The target was an oxidoreductase from Actinoplanes, with this sequence: MSALPPELRGLIETGPLAHLSTINANGSPQVSVIWIGVDGDDVVSGHLSWNAKLRNVERDPRVVLSFDARRQPGVFLAEHAVLRARAEIEPGEQAWELLDRLAKVYLAPDATFPAPRTSGWVIRYHVERIGGVGPWTSPA

The starting design was a 64-residue helical minibinder: QEDFEEELRRKAKEKGVDYEAFTKFARRAFSRKEVRERWKRYFGEDDGPDSEERFALFLLEIIF

The predicted pose of the binder on its target:
Amino acid sequence: MSALPPELRGLIETGPLAHLSTINANGSPQVSVIWIGVDGDDVVSGHLSWNAKLRNVERDPRVVLSFDARRQPGVFLAEHAVLRARAEIEPGEQAWELLDRLAKVYLAPDATFPAPRTSGWVIRYHVERIGGVGPWTSPA
Amino acid sequence: QEDFEEELRRKAKEKGVDYEAFTKFARRAFSRKEVRERWKRYFGEDDGPDSEERFALFLLEIIF
Repeated sequence: MSALPPELRGLIETGPLAHLSTINANGSPQVSVIWIGVDGDDVVSGHLSWNAKLRNVERDPRVVLSFDARRQPGVFLAEHAVLRARAEIEPGEQAWELLDRLAKVYLAPDATFPAPRTSGWVIRYHVERIGGVGPWTSPA
Repeated sequence: QEDFEEELRRKAKEKGVDYEAFTKFARRAFSRKEVRERWKRYFGEDDGPDSEERFALFLLEIIF
């Protein structure tokens, strides 16, 4: 089990909007925008409705995540990460707890999550390959 | 045809989300400069009349 490179962990912790690609039943791609966080060596996201991305992951755990780093002055090539992963679904109130924590990253440090505490689903992403442009791409 | 407010009401209802509480939360978040700057790449320089509803719709889809 490999750790996330420190630079990749750092990028995720800045709150980039991530594009999650999943596989529909007919084999076509499905893409959605999600919030992501880190839990140990894994990437995680939380969801309070059972929806297409969750149905797709339940059927086929192969996913790709893509997200950008903040553009820097004087640099033309925007850094970004592309993660190939296998996804796992964890039901429970930890999804709400994760979303509450991520709201503080993505919205504001004093954000108070507005939805009532309830069960949802965490998607856990076991990262298999790291690509894109940036210090996380290898060789590590 | 459906404007952003109508879409937001419909989707909130479909997901069992309290429209008023959620939109209040979304507006408060979007009123912060730091939040608008973080989301600029999806909304551009968009201080237009629909910006709050578009933000709320994206937030709704992310959470629910």

The site combined a hydrophobic strand segment of the target (Val33, Ile34, Trp35), Leu107 at the end of a helix, and loops carrying Leu17, Leu48, Phe113 and Pro114. The binder's fourth helix and tail laid Leu59, Ile62, Ile63 and Phe64 across this surface, while its Phe25, Ala29 and Val35 gathered around target Leu107. Binder Tyr42 rested on target Leu17 and His19, and the binder's Arg32, Arg38 and Arg41 supplied polar contacts.

All structures and effects on binding described here were computed by a predictive model, and none was measured. Each round altered the parent sequence, meaning the best design up to that point.

## Round 1: Phe64Val

Phe64Val, at the binder's C-terminus, was predicted to be harmful. Phe64 had leaned on target Leu48, with its backbone hydrogen-bonded to target Ser49 and Asn51. The variant could not be placed reliably on the target, perhaps because a short, branched valine covered Leu48 less well. The starting design remained the parent sequence.

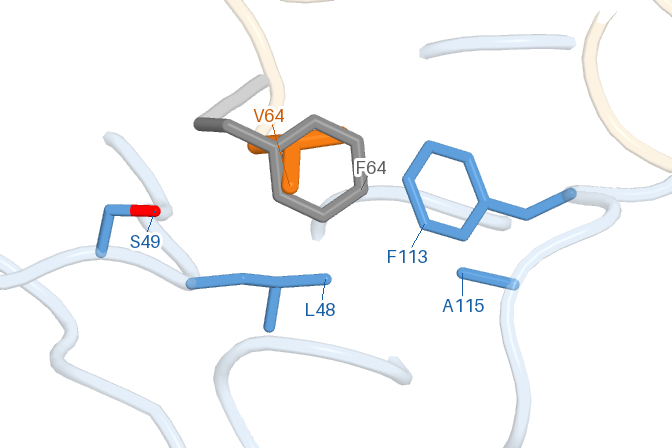
Phe64Val, with the old side chain in gray, the new one in orange, and target Leu48, Ser49, Phe113 and Ala115 in blue. The close-ups each come from a single predicted structure, whose polar contacts are dashed; only those that persist from model to model count as bonds in the text.

## Round 2: Ala21Lys

In the second helix, Ala21Lys was expected to hurt and was dropped. Neither alanine nor lysine kept a consistent contact with the target. Elsewhere, binder Leu59 lost its packing against target Leu107, which suggested an indirect disturbance, though the contacts did not show how it arose.

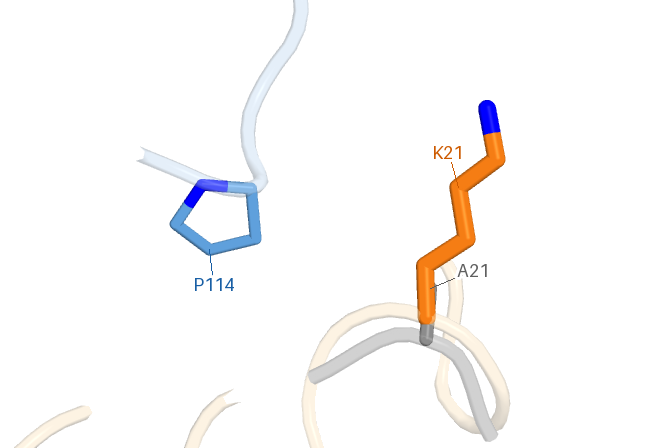
Ala21Lys beside target Pro114.

## Round 3: Phe22Asp and Ile63Leu

Together, Phe22Asp and Ile63Leu were predicted to be very harmful and were discarded. Binder Phe22 had only grazed target Pro114, whereas Ile63 had packed against target Leu48 and Phe113 and shared a backbone hydrogen bond with Leu48. No dependable binding arrangement emerged. Replacing an aromatic ring with a charge may have unsettled the binder's fold, or leucine's different branching may have fitted poorly.

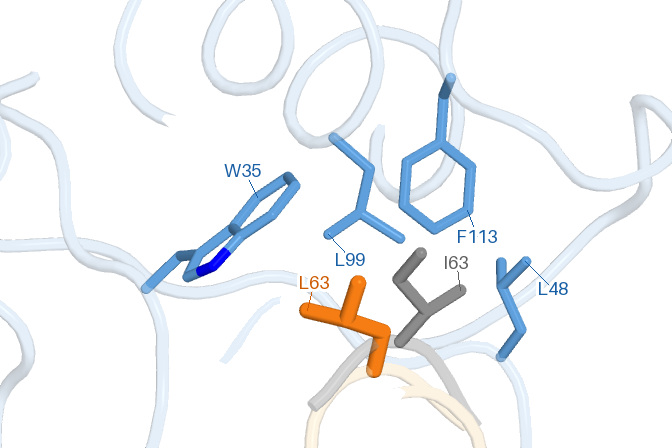
Ile63Leu among target Trp35, Leu48, Leu99 and Phe113.

## Round 4: Arg38Gln and Phe64Met

Arg38Gln with Phe64Met was expected to hurt badly, so the parent sequence stood. Arg38, in the binder's third helix, had hydrogen-bonded to the backbone of target Thr14, and Phe64 had covered target Leu48. The variant's placement was uncertain. Glutamine lacks arginine's reach and charge, methionine lacks a rigid ring, and either difference could have mattered.

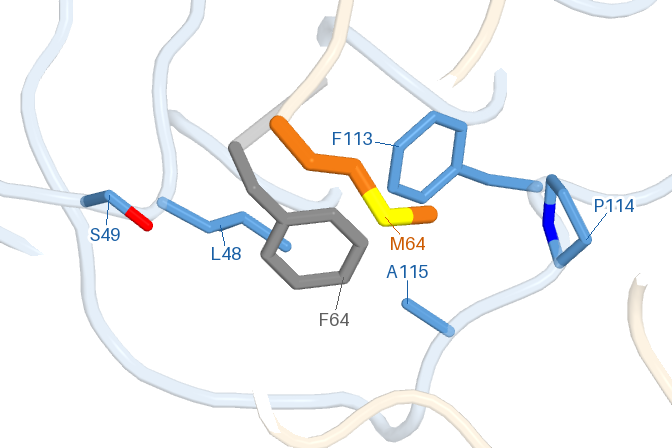
Phe64Met near target Leu48, Ser49, Phe113, Pro114 and Ala115.

## Round 5: Tyr42Gln and Ile63Leu

The pairing of Tyr42Gln and Ile63Leu was predicted to be strongly harmful and was set aside. It removed the binder ring that lay on target Leu17 and His19 and reshaped the side chain facing target Leu48 and Phe113, leaving no trustworthy model of the complex. Ile63Leu had now appeared in two poor variants, but never alone, so its own cost was unknown.

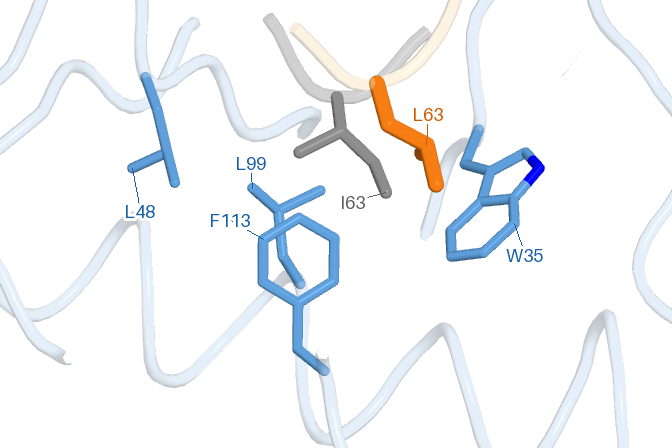
Ile63Leu with target Trp35, Leu48, Leu99 and Phe113 around it.

## Round 6: Arg32Met and Tyr42Lys

Arg32Met and Tyr42Lys were expected to hurt severely in combination, and neither was kept. Arg32, in a binder loop, had touched target Ala108 and formed a salt bridge with target Asp110, which neutral methionine could not reproduce. Lysine put a flexible, charged chain where Tyr42 had covered target Leu17 and His19. Both were plausible causes, but the variant was too uncertainly positioned to read its contacts.

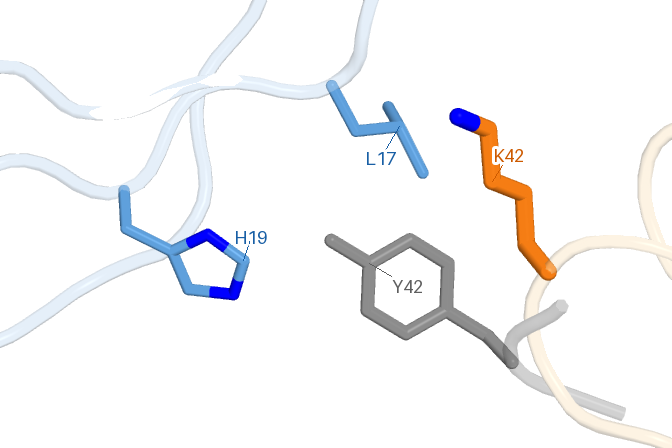
Tyr42Lys next to target Leu17 and His19.

## Round 7: Glu61Val

On its own, Glu61Val in the fourth helix was predicted to be very harmful and was rejected. Glu61 had only brushed target Lys53, yet the variant found no reliable fit. So faint a contact did not explain the size of the loss. Valine's low helix propensity, or weaker attraction to the lysine's positive charge, may have contributed.

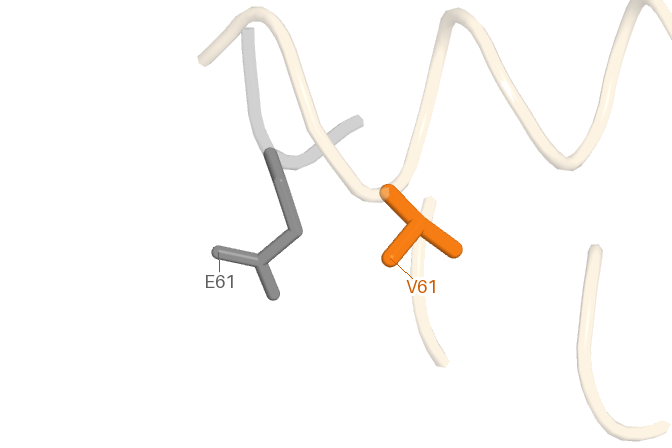
Glu61Val, with no target residue near enough to be drawn.

## Round 8: Glu61Met and Phe64Ile

Combining Glu61Met with Phe64Ile was expected to hurt greatly and left the parent sequence unchanged. The binder gave up both the acid near target Lys53 and the ring on target Leu48, and its position became doubtful. Methionine suits helices, so poor helix propensity at position 61 was an unlikely explanation here. The lost charge could not be separated from the lost ring.

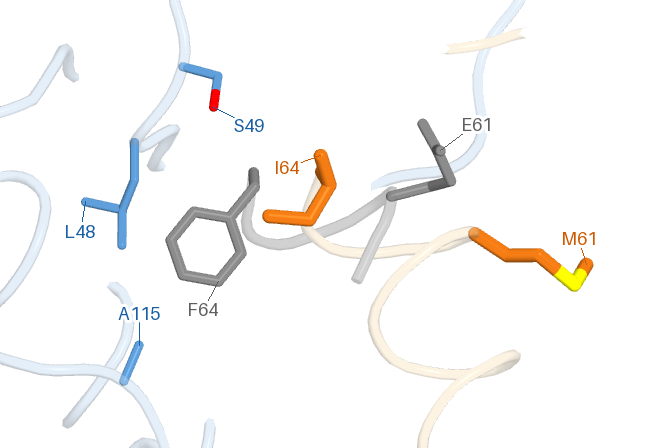
Phe64Ile and Glu61Met, shown with target Leu48, Ser49 and Ala115.

## Round 9: Ala29Leu and Phe55Tyr

Ala29Leu plus Phe55Tyr was predicted to be highly harmful and went no further. Both binder positions lay by target Leu107, with Ala29 packed against it and Phe55 just reaching it. The model gave no convincing complex. Space there may have been too tight for a larger side chain, or too nonpolar for an added hydroxyl.

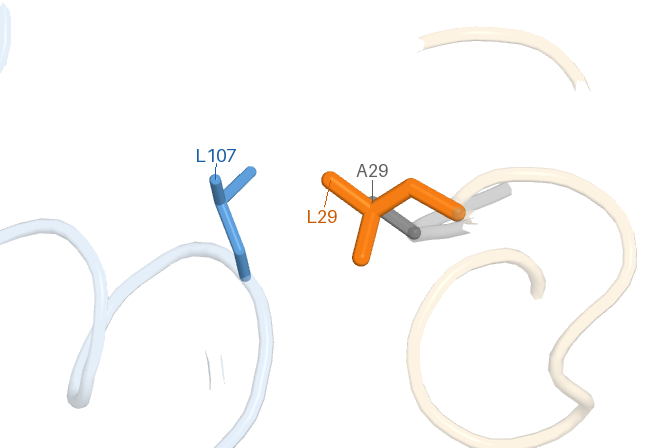
Ala29Leu beside target Leu107.

## Round 10: Lys15Tyr and Phe43Leu

Lys15Tyr and Phe43Leu were predicted to be helpful together, and both entered the parent sequence. In the first helix, Tyr15 skimmed target Ser49 much as lysine had, while binder position 43 made no lasting target contact with either side chain.

The differences appeared elsewhere. Binder Tyr42 gained packing on target Val33, and binder Phe64 exchanged its backbone hydrogen bond to target Ser49 for packing against that residue. The binder may have settled a little differently, but neither substitution could be credited alone.

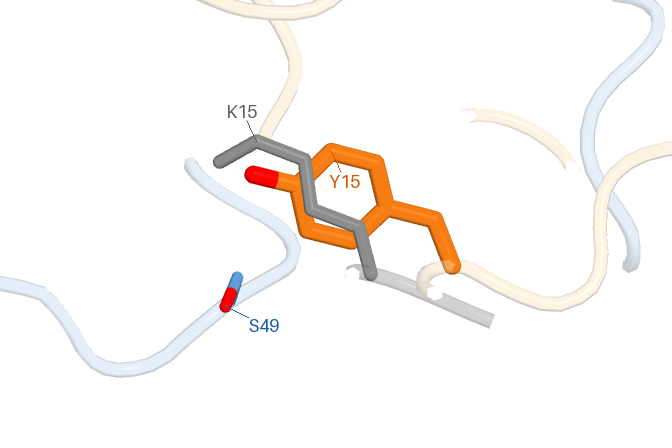
Lys15Tyr near target Ser49.

## Round 11: Trp39Tyr

Trp39Tyr, in the third helix, was expected to help and was carried forward. In the parent sequence, Trp39 had rested against target Leu17. Tyrosine preserved that packing and added a hydrogen bond to target Trp35. The benefit probably came from pairing a ring, suited to the leucine, with a hydroxyl able to engage a polar group within a largely hydrophobic patch.

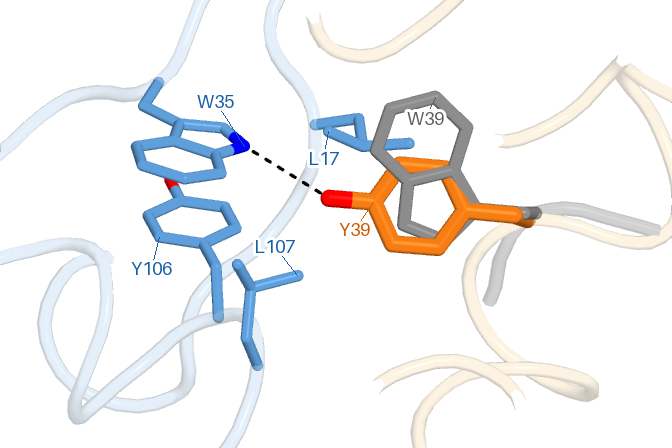
Trp39Tyr among target Leu17, Trp35, Tyr106 and Leu107.

## Round 12: Arg28Lys

The second-helix substitution Arg28Lys was predicted to be harmless, with no clear gain, so Arg28 stayed. Both side chains formed a salt bridge with target Asp110. A positive charge on a long chain apparently sufficed for that contact.

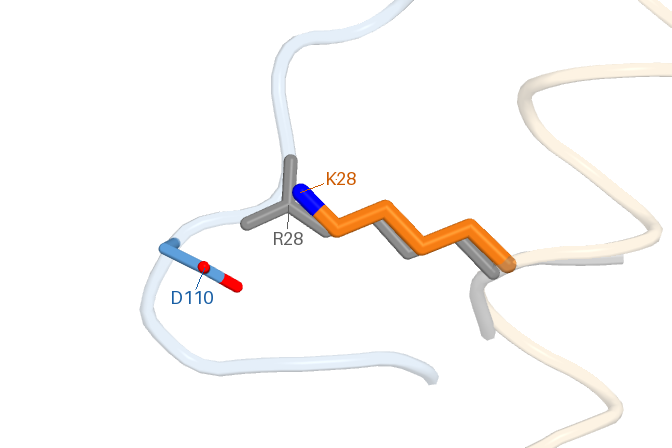
Arg28Lys next to target Asp110.

## Round 13: Phe25Met and Ile62Val

Phe25Met with Ile62Val was expected to hurt and was not retained. Binder Phe25 had spread over target Leu107 and the loop from Ala111 to Pro114, while methionine reached only Leu107 and Pro114. Binder Val62 kept isoleucine's contacts with target Val33, Ile34 and Trp35.

The binder's tail also adjusted. Its Ile63 gained target Trp35 but lost both packing and the backbone hydrogen bond with target Leu48, and its Phe64 traded target Ser49 for Ala115. Thinner loop coverage and the missing backbone bond were likely costs, though each substitution's share was unresolved.

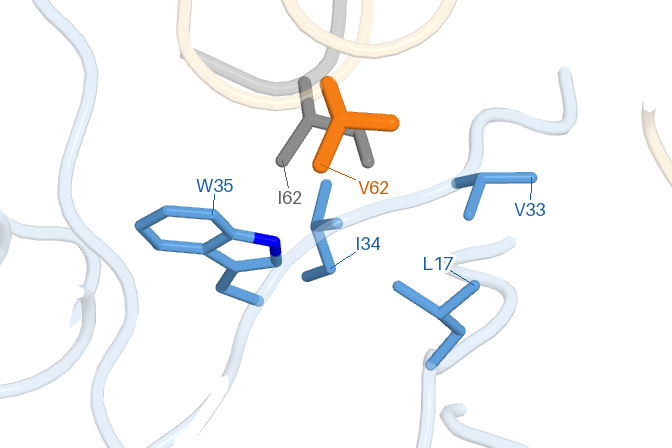
Ile62Val with target Leu17, Val33, Ile34 and Trp35.

## Round 14: Arg38His and Ile63Asp

Arg38His and Ile63Asp were predicted to be severely harmful as a pair and were discarded. By now, binder Arg38 hydrogen-bonded to the backbone of target Thr14, Gly15 and Tyr106 and lay against Leu17 and Tyr106. Histidine was probably too short to span those partners, and aspartate brought a charge to a position facing target Leu48 and Phe113. The variant could not be docked with any certainty.

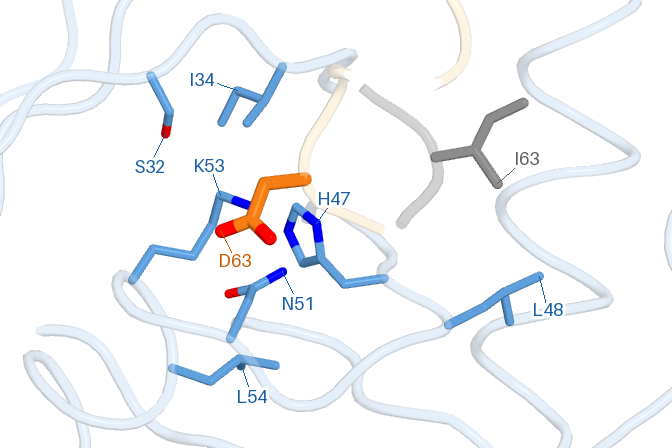
Ile63Asp, with the variant laid onto the parent sequence's pose, near target Ile34, His47, Leu48, Asn51 and Lys53.

## Round 15: Tyr42Val and Ile62Met

Tyr42Val alongside Ile62Met was expected to hurt considerably, and the parent sequence was kept. Binder Val42 still met target Leu17 but lost tyrosine's packing on His19 and Val33 and its hydrogen bond to His19. Binder Met62 kept target Val33 and Trp35 while swapping Ile34 for Leu17, and binder Phe25 slipped off target Thr112. The missing tyrosine contacts offered the most direct explanation, although methionine may also have contributed.

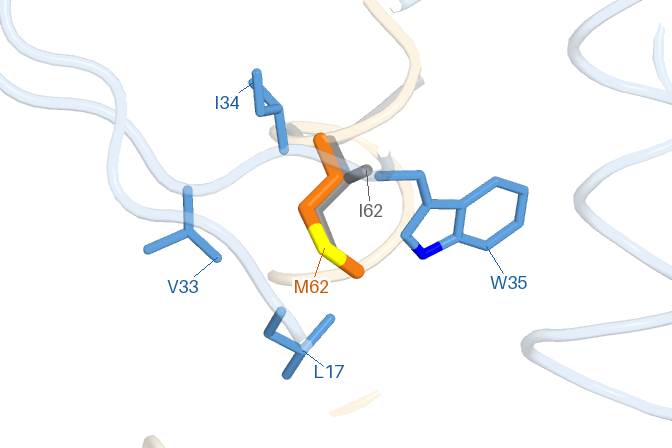
Ile62Met among target Leu17, Val33, Ile34 and Trp35.

## Round 16: Arg38Glu

The charge reversal Arg38Glu was predicted to be harmful and was dropped. Glutamate found a salt bridge with target Arg70, but gave up the hydrogen bonds to the backbone of target Thr14, Gly15 and Tyr106, along with packing on Leu17 and Tyr106. Arginine can donate to several backbone carbonyls at once, and a carboxylate cannot donate at all. The new ion pair apparently did not repay that loss.

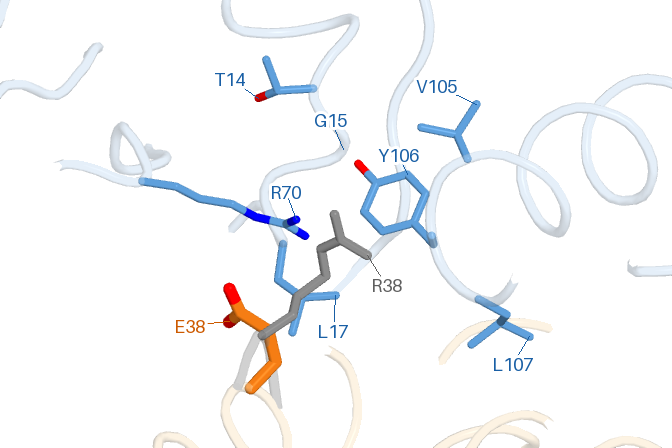
Arg38Glu with target Thr14, Gly15, Leu17, Arg70 and Tyr106.

## Round 17: Ala21Lys and Ile63Ala

Ala21Lys combined with Ile63Ala was expected to help, and both joined the parent sequence. Binder Lys21 packed against target Pro114, which alanine had hardly reached. Binder Ala63 kept the backbone hydrogen bond with target Leu48 and the contact with Phe113, but packed on Leu99 in place of Leu48. Binder Phe64 gained target Ala115, while binder Phe25 and Ile62 lost target Thr112 and Val33, respectively.

A smaller residue may have let the helix end settle more comfortably. Ala21Lys alone had been predicted to hurt in round 2, but on a different parent sequence and without this proline contact, so the gain could not simply be assigned to Ile63Ala.

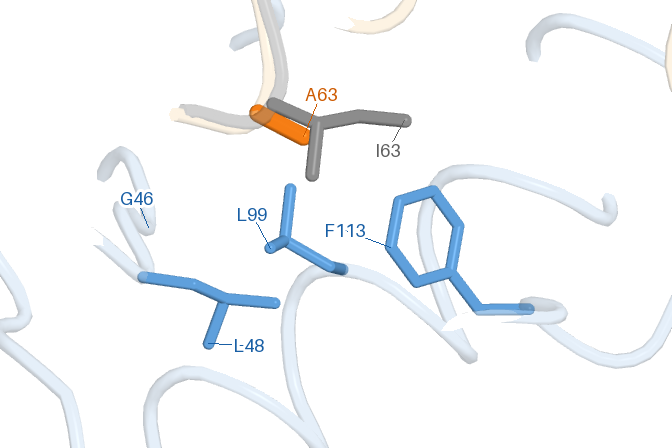
Ile63Ala near target Gly46, Leu48, Leu99 and Phe113.

## Round 18: Phe22Gln

Phe22Gln, in the second helix, was predicted to be harmful and was not adopted. Phe22 now packed on target Pro114, whereas glutamine only glanced it. Aromatic faces pair well with proline rings, and losing that pairing seemed to outweigh the recovery of contacts from binder Ile62 to target Val33 and from binder Phe64's backbone to target Ser49.

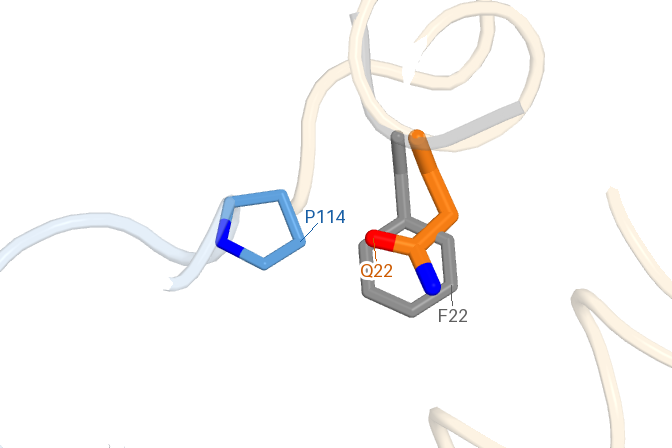
Phe22Gln beside target Pro114.

## Round 19: Tyr42Asn and Phe64Ala

Tyr42Asn with Phe64Ala was expected to hurt badly and was rejected. Binder Asn42 scarcely reached target Leu17 and lost His19 and Val33. Binder Ala64 kept the backbone hydrogen bond to target Asn51 and added others with Leu48 and Ser49, but the ring's packing on Leu48, Ser49 and Ala115 vanished. Binder Arg38 gained a hydrogen bond to the backbone of target Val105 and came off Leu17. The added hydrogen bonds apparently could not compensate for removing both rings.

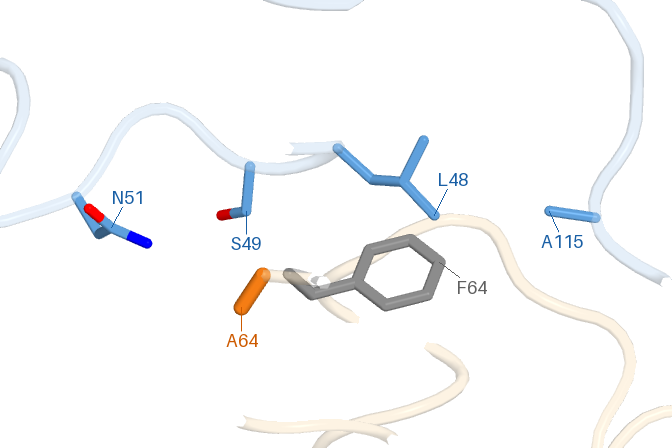
Phe64Ala with target Leu48, Ser49, Asn51 and Ala115.

## The final design

The best design came from round 17 and was predicted to bind far better than the start, with a confidently modelled interface. It carried Lys15Tyr, Ala21Lys, Trp39Tyr, Phe43Leu and Ile63Ala.

Its sequence was: QEDFEEELRRKAKEYGVDYEKFTKFARRAFSRKEVRERYKRYLGEDDGPDSEERFALFLLEIAF

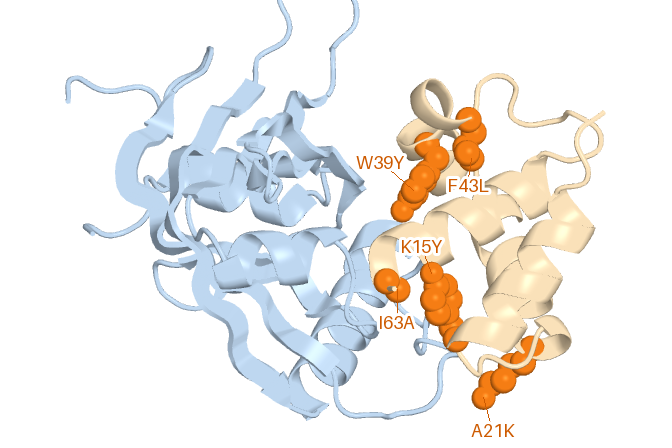
The whole final complex, with the target in pale blue, the binder in pale orange, and side chains that differ from the start as orange spheres.

## What the target wanted from a binder

Along the binder's third helix, the predictions favored side chains that both packed and hydrogen-bonded: Arg38 against the backbone of target Thr14, Gly15 and Tyr106, Tyr39 at target Leu17 and Trp35, and Tyr42 over target Leu17, His19 and Val33. Single substitutions supported the first two, while Tyr42 was only ever replaced alongside another change.

Elsewhere they favored hydrophobic coverage, with binder Phe22 and Phe25 at target Pro114, binder Leu59 and Ile62 on target Trp35, and binder Phe64 on target Leu48. Binder position 63 could be as small as alanine, at least alongside Lys21, and still hold its backbone bond to target Leu48. Either arginine or lysine served at binder position 28, and binder Glu61 was worth preserving despite its slight contact.

The predictions argued against an acid at binder position 38, valine at 61, and small or polar replacements for the rings at 22, 42 and 64. More tentatively, since the evidence came from paired substitutions, they also disfavored extra bulk at binder position 29 and leucine or aspartate at 63.